# Substitutions in a minibinder against a pyruvate dehydrogenase complex acetyltransferase

The target was the dihydrolipoyllysine-residue acetyltransferase component of the pyruvate dehydrogenase complex from Actinomycetes.

Target sequence: MAISVQMPALGESVTEGTVTRWLKQEGDTVELDEPLLEVSTDKVDTEIPSPAAGVLTKIVAQEDDTVEIGGELAVIGDAGEAPAAAPAPEGTRGGDRRGRRRFALRHPAGAKAGCRERR

Starting binder sequence: GNFEKFKSVVKYFRKKSPNFNFQFFRVRFKDGDSYFILEVERGGRIRYYYFDDDYDEEYFRRILERIIRD

Here is the predicted structure of the unmutated complex.
Amino acid sequence: MAISVQMPALGESVTEGTVTRWLKQEGDTVELDEPLLEVSTDKVDTEIPSPAAGVLTKIVAQEDDTVEIGGELAVIGDAGEAPAAAPAPEGTRGGDRRGRRRFALRHPAGAKAGCRERR
Amino acid sequence: GNFEKFKSVVKYFRKKSPNFNFQFFRVRFKDGDSYFILEVERGGRIRYYYFDDDYDEEYFRRILERIIRD
């Protein structure tokens, strides 16, 4: 059984984030809540935790990739599953982009628990 | 800090409510302020809850109790 690690909704107005650094490699054993990668927007930074214990079998989003909310970042496989797949050759993302999208993110001070439903 | 306390609360509710999937993590603004995100999944539906980093544990626990009751 494989579990997809997806880009979370990092804020009310955030539509995407950029992978800045992977903290794990393909083949690493990970625990539930273990930090897998760092992601960033023009307003915020966070570490994305693993949604499950298992083996990080595939990294889908590479460093410097921009991924939409809900976009796949990686795959976690069952403990004992052998992730022997060769990594895909590292390629340049489509289009040559060096800038970042601007996102307005509200300061969370004074914010109360909000609910945002996604699919 | 509060992040670790809230993480422990989330772990408790994972055990109490195995039909829910919870993720909890901290987000930092570039200026150094931070807030917390609770991601709750049940039956293919995902909801996001946003918390100031200065809320107390009791309030956070009460929110989680409401979430699992629904």

All structures and binding outcomes described here were predicted computationally rather than measured.

## 1. I37F and E39M

In the starting binder's second strand, Ile37 rested against target Leu10, and Glu39 grazed target Pro8. I37F and E39M rendered the binder less potent in the prediction and were discarded. Phe37 moved onto target Pro8 and Ala9, while Met39 had no stable partner. The ring may have fitted poorly, but its effect was not isolated.

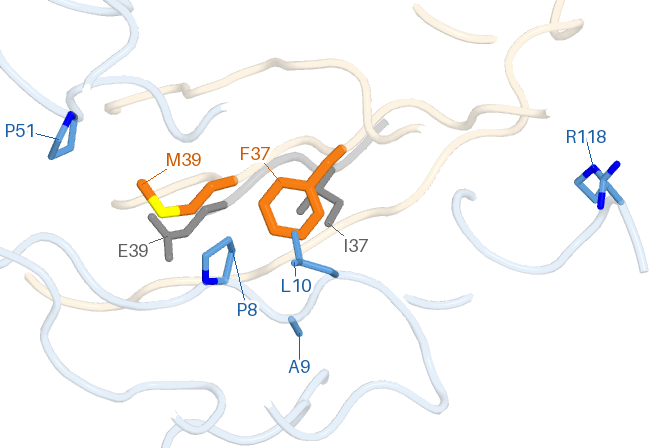
I37F and E39M, with old side chains in gray, new ones in orange and target residues, including Pro8, Ala9 and Leu10, in blue. Each close-up shows one of several predicted models, with close polar atoms joined by dashes; only those that persist from model to model count as bonds in the text.

## 2. E39I and Y55F

Binder Glu39 grazed target Pro8, while loop residue Tyr55 contacted target Lys112 and hydrogen-bonded to its backbone. Introducing E39I and Y55F left predicted affinity about the same, so the starting design was kept. Ile39 still only brushed Pro8, and Phe55 lacked a consistent contact, suggesting that the Lys112 interaction contributed little.

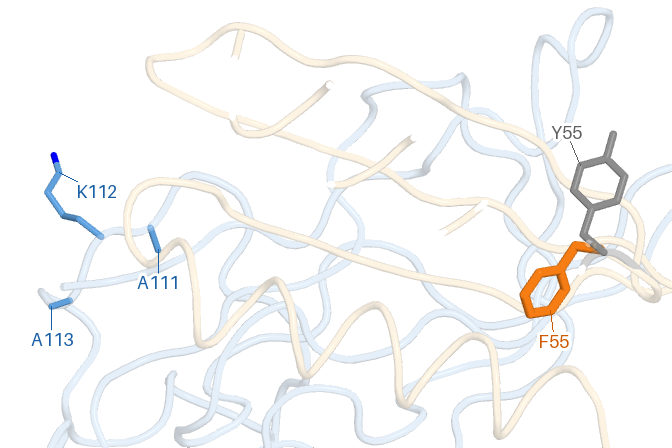
Y55F with target Ala111, Lys112 and Ala113.

## 3. Y50L

Tyr50, in the binder's third strand, hydrogen-bonded to the backbone of target Ala9 and lay against Gly11. Y50L was roughly binding-neutral in the model and was not adopted. Leu50 lost the bond and only skimmed Gly11, but binder Tyr35 gained contact with that glycine, possibly compensating.

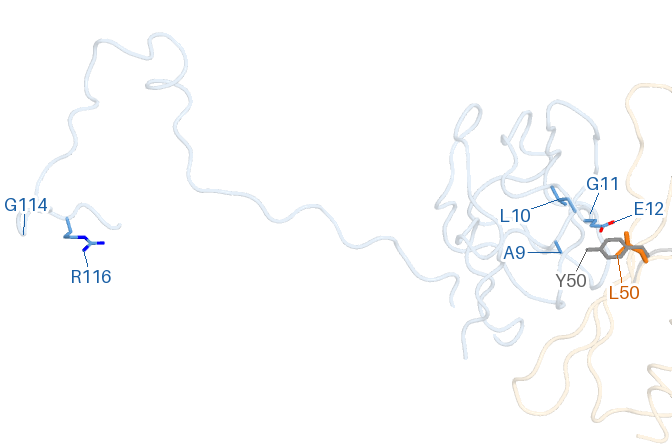
Y50L with target Ala9 through Glu12.

## 4. K30R and D52E

Binder loop residue Lys30 engaged target Ser40 through Asp45 by hydrogen bonds, packing and a salt bridge; Asp52, in another loop, touched target Ala109. With K30R and D52E, the binder was expected to bind much as before, and neither was retained. Arg30 kept the Asp45 salt bridge and bonds to the Thr41 and Lys43 backbones, which may have sufficed despite losing the Ser40 bond and some packing. Glu52 only brushed target Ala113 and Gly114.

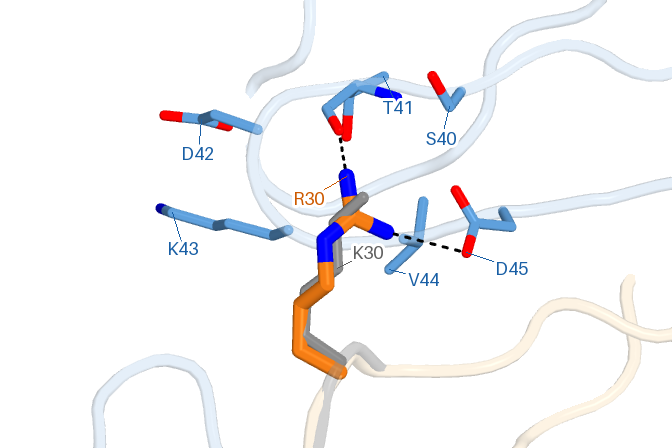
K30R with target Ser40 through Asp45, the old binder superimposed on the new pose.

## 5. F51W and Y55E

Binder Phe51, in the third strand, contacted target Ala113, and Tyr55 engaged target Lys112. F51W and Y55E made the modelled binder neither appreciably more nor less potent, and the starting design stood. Trp51 met target Cys115, while Glu55 found no lasting partner, again suggesting that contacts with this C-terminal stretch mattered little.

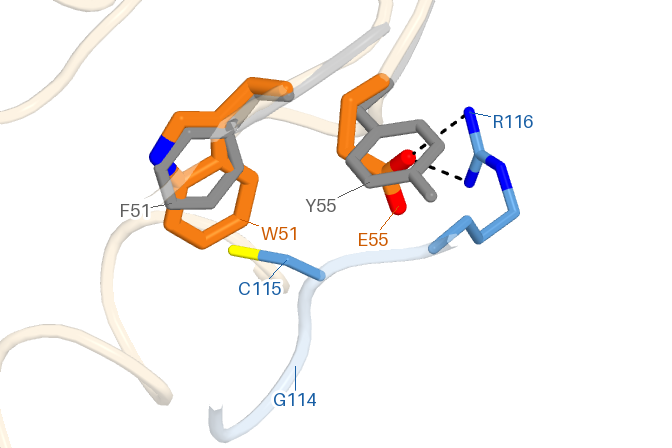
F51W and Y55E with target Gly114, Cys115 and Arg116, the old binder superimposed on the new pose.

## 6. R28Y

Arg28, in the binder's first strand, formed a main-chain hydrogen bond with target Asp45. Introducing R28Y roughly preserved computed affinity, leaving the starting sequence as the best design so far. Tyr28 made the same bond, as expected for an interaction that does not use the side chain.

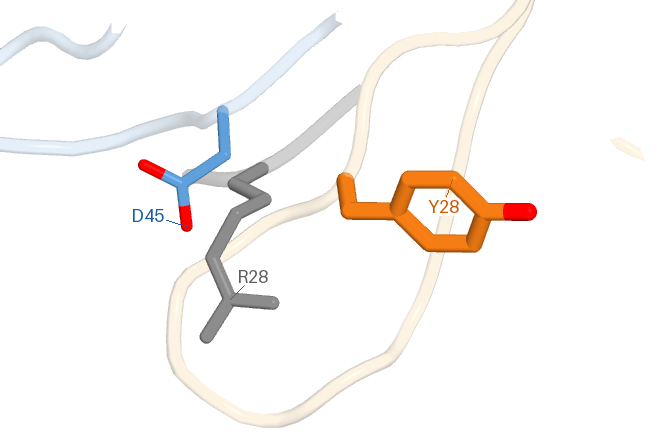
R28Y with target Asp45.

## 7. Q23V and R28Y

This mutant paired R28Y, opposite target Asp45, with Q23V in the same strand, where Gln23 had touched target Pro51. The pair was a predicted gain for binding, and both were carried forward. Val23 contacted both target Pro49 and Pro51, while Tyr28 kept its backbone bond. Since R28Y alone had been neutral, the gain probably came from valine, whose nonpolar side chain suits proline rings and favors strands.

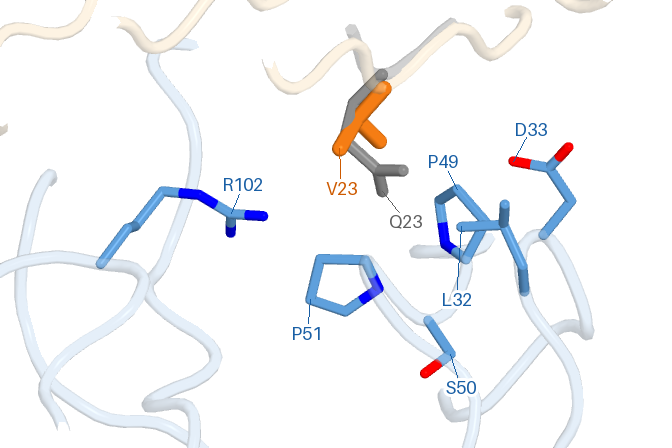
Q23V with target Pro49, Ser50 and Pro51.

## 8. Y50L

Y50L was repeated on the new best design so far, where Tyr50 still engaged target Ala9 and Gly11. With this substitution, the binder was predicted to bind about as avidly, and tyrosine was retained. The pose shifted, and Leu50 formed a main-chain bond with target Arg106. Two neutral results suggested that the tyrosine's hydrogen bond was dispensable.

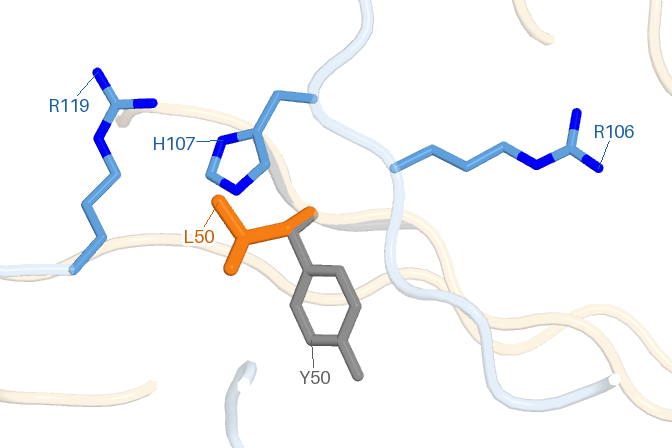
Y50L with target Arg106, His107 and Arg119, the old binder superimposed on the new pose.

## 9. D54Y

Binder loop residue Asp54 had no consistent target contact. D54Y rendered the binder more potent in the model and was adopted. In a shifted pose, Tyr54 lay against target His107 and Pro108, and binder Tyr55 also reached His107. An aromatic ring plausibly offered these residues more packing surface than a short carboxylate.

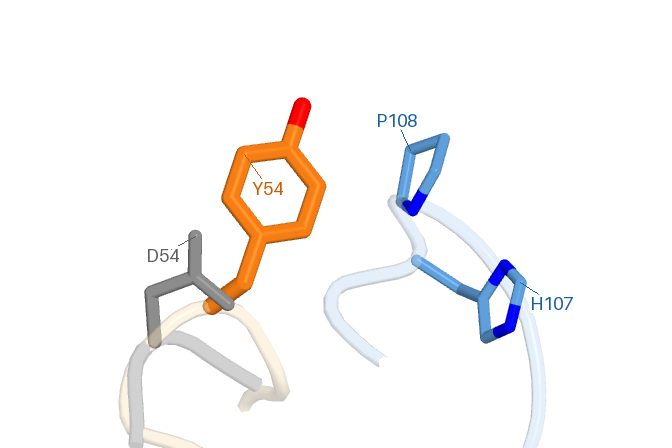
D54Y with target His107 and Pro108, the old binder superimposed on the new pose.

## 10. V23L and Y35F

Binder Val23 contacted target Pro49 and Pro51; second-strand Tyr35 touched target Val44 and hydrogen-bonded to the Leu10 backbone. Introducing V23L and Y35F raised predicted affinity, and both were kept. Leu23 retained both prolines, and Phe35 retained Val44 without the hydrogen bond. Better nonpolar packing was possible, but the contacts did not explain the gain or assign it to either substitution.

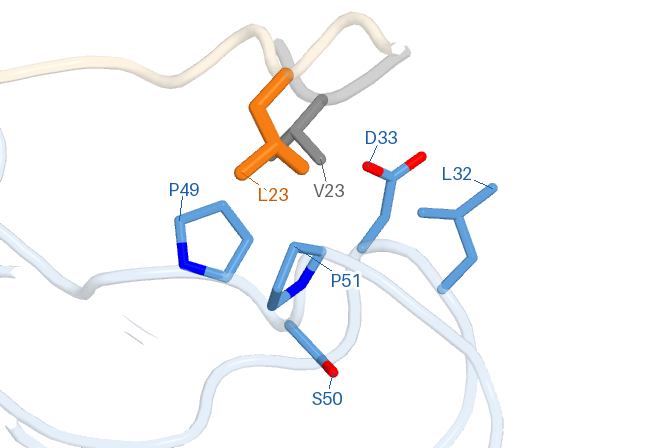
V23L with target Leu32, Pro49 and Pro51.

## 11. I37M and Y49D

Binder Ile37 rested on target Leu10, while third-strand Tyr49 had no stable target partner. I37M with Y49D was a large loss for predicted binding and was discarded. Met37 touched target Ala9 and Leu10, and Asp49 remained unengaged, but binder Phe35, Tyr48 and Tyr50 lost interactions with target Val44, Pro8 and Ala9, respectively. Flexible methionine or aspartate, a poor strand former, may have unsettled the sheet.

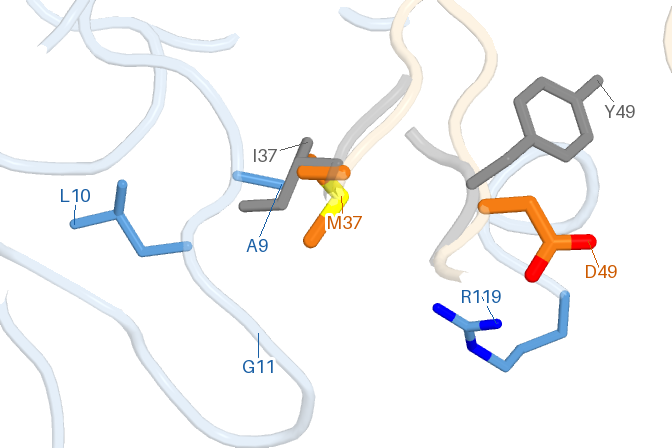
I37M and Y49D with target Ala9, Leu10 and Gly11, the old binder superimposed on the new pose.

## 12. R14K and Y54H

Arg14, in the binder's first helix, contacted target Leu32 and formed a salt bridge with Asp33; binder Tyr54 by then had no persistent contact. With R14K and Y54H, the binder was expected to bind far less avidly, and both were dropped. Lys14 kept the salt bridge but lost Leu32, His54 stayed unengaged, and binder Leu23 left target Pro51. Arginine may have supplied packing as well as charge, although Y54H could also have contributed.

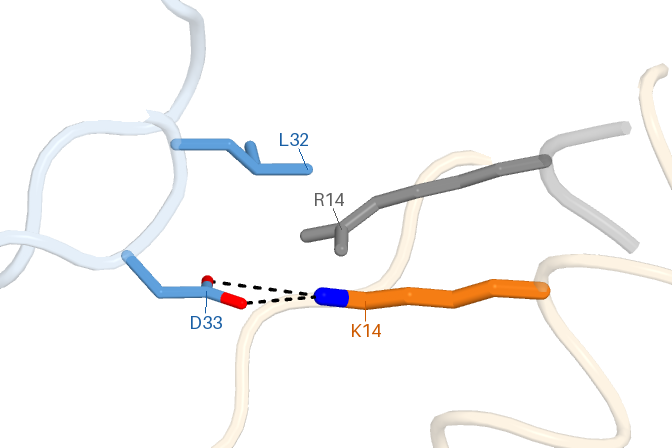
R14K with target Leu32 and Asp33.

## 13. F25L and D33Q

Binder Phe25, in the first strand, bridged target Pro8 and Pro49, whereas binder Asp33, in the second, had no regular contact. F25L and D33Q lowered computed potency and were not retained. Leu25 reached only Pro49, Gln33 gained no partner, and binder Phe35, Tyr48 and Tyr50 lost contacts. Leucine may have been too small to span both prolines, though it was not tested alone.

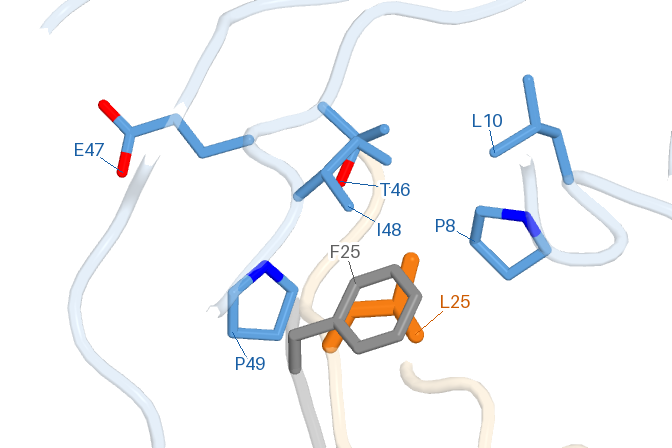
F25L with target Pro8, Leu10 and Thr46 through Pro49.

## 14. E4M

Glu4, in the binder's first helix, made no sustained contact with the target. Introducing E4M raised modelled affinity, and this mutant became the best design so far. Met4 was likewise unengaged, while the pose shifted and binder Tyr55 lost target Ala109 and Gly110. The contacts did not explain the improvement; an effect on the binder's own fold was possible.

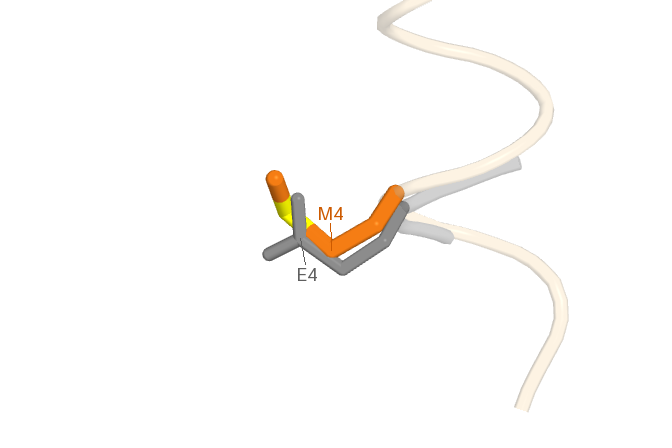
E4M, with no target residue near enough to be drawn.

## 15. F29R

Phe29, in the binder's first strand, lay against target Val44. F29R was a predicted loss for binding and was rejected. Arg29 only skimmed target Lys43 and Val44. A flexible, positively charged side chain probably covered the nonpolar valine less well, particularly beside a lysine.

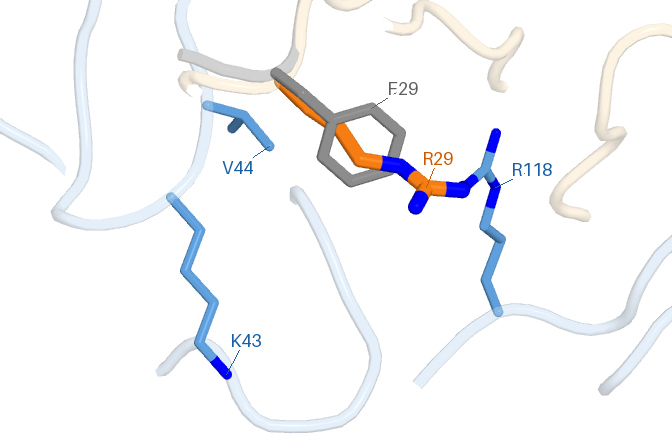
F29R with target Lys43 and Val44, the old binder superimposed on the new pose.

## 16. I46N and Y48F

In the binder's third strand, Ile46 grazed target Gln6, and Tyr48 contacted target Pro8 and Ala9. With I46N and Y48F, the binder was predicted to bind less avidly, and neither was kept. Phe48 retained both partners and Asn46 brushed target Phe103, but binder Phe35 lost target Val44 and binder Tyr50 lost its Ala9 bond. Asparagine may have weakened the strand, although the missing hydroxyl could also have mattered.

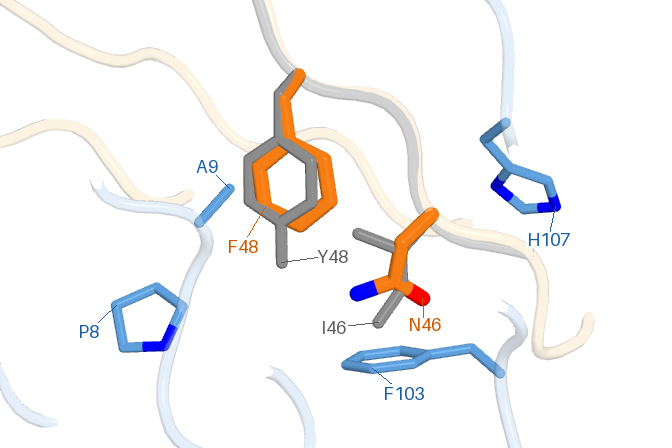
I46N and Y48F with target Pro8, Ala9 and Phe103, the old binder superimposed on the new pose.

## Final design and target preferences

The best design overall was mutant 14, carrying E4M, Q23L, R28Y, Y35F and D54Y relative to the start. It was predicted to bind far better than the starting design, with a confidently modelled interface.

Final binder sequence: GNFMKFKSVVKYFRKKSPNFNFLFFRVYFKDGDSFFILEVERGGRIRYYYFDDYYDEEYFRRILERIIRD

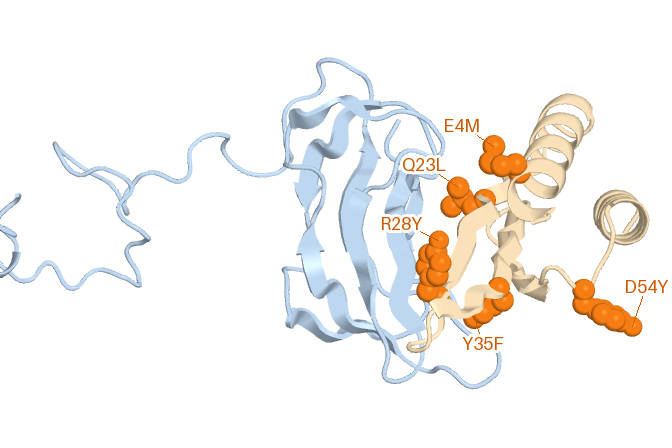
The final complex, with the target in pale blue, the binder in pale orange and side chains differing from the start as orange spheres.

The predictions favored a binder strand hydrogen-bonded through the backbone at positions 26 and 28 to target Thr46 and Asp45, surrounded by nonpolar packing. This meant an aliphatic residue at 23 for target Pro49 and Pro51, and an aromatic at 25 spanning target Pro8 and Pro49. Binder Val27, Phe29 and Phe35 covered target Val44, while binder Ile37 and Tyr48 met target Pro8 through Leu10. Positive charges complemented the target's aspartates: arginine at 14 for Asp33, and lysine or arginine at 30 for Asp45.

Methionine at binder position 4 and tyrosine at 54 were also favored, though neither held a stable contact in the final model. Positions 28, 50, 51, 52 and 55 tolerated the substitutions tried, and contacts with the target's C-terminal stretch came and went. The predictions disfavored arginine at 29 and, on the evidence of paired substitutions only, shrinking binder Phe25, replacing Arg14 or Ile37, or placing short polar residues at strand positions 46 and 49.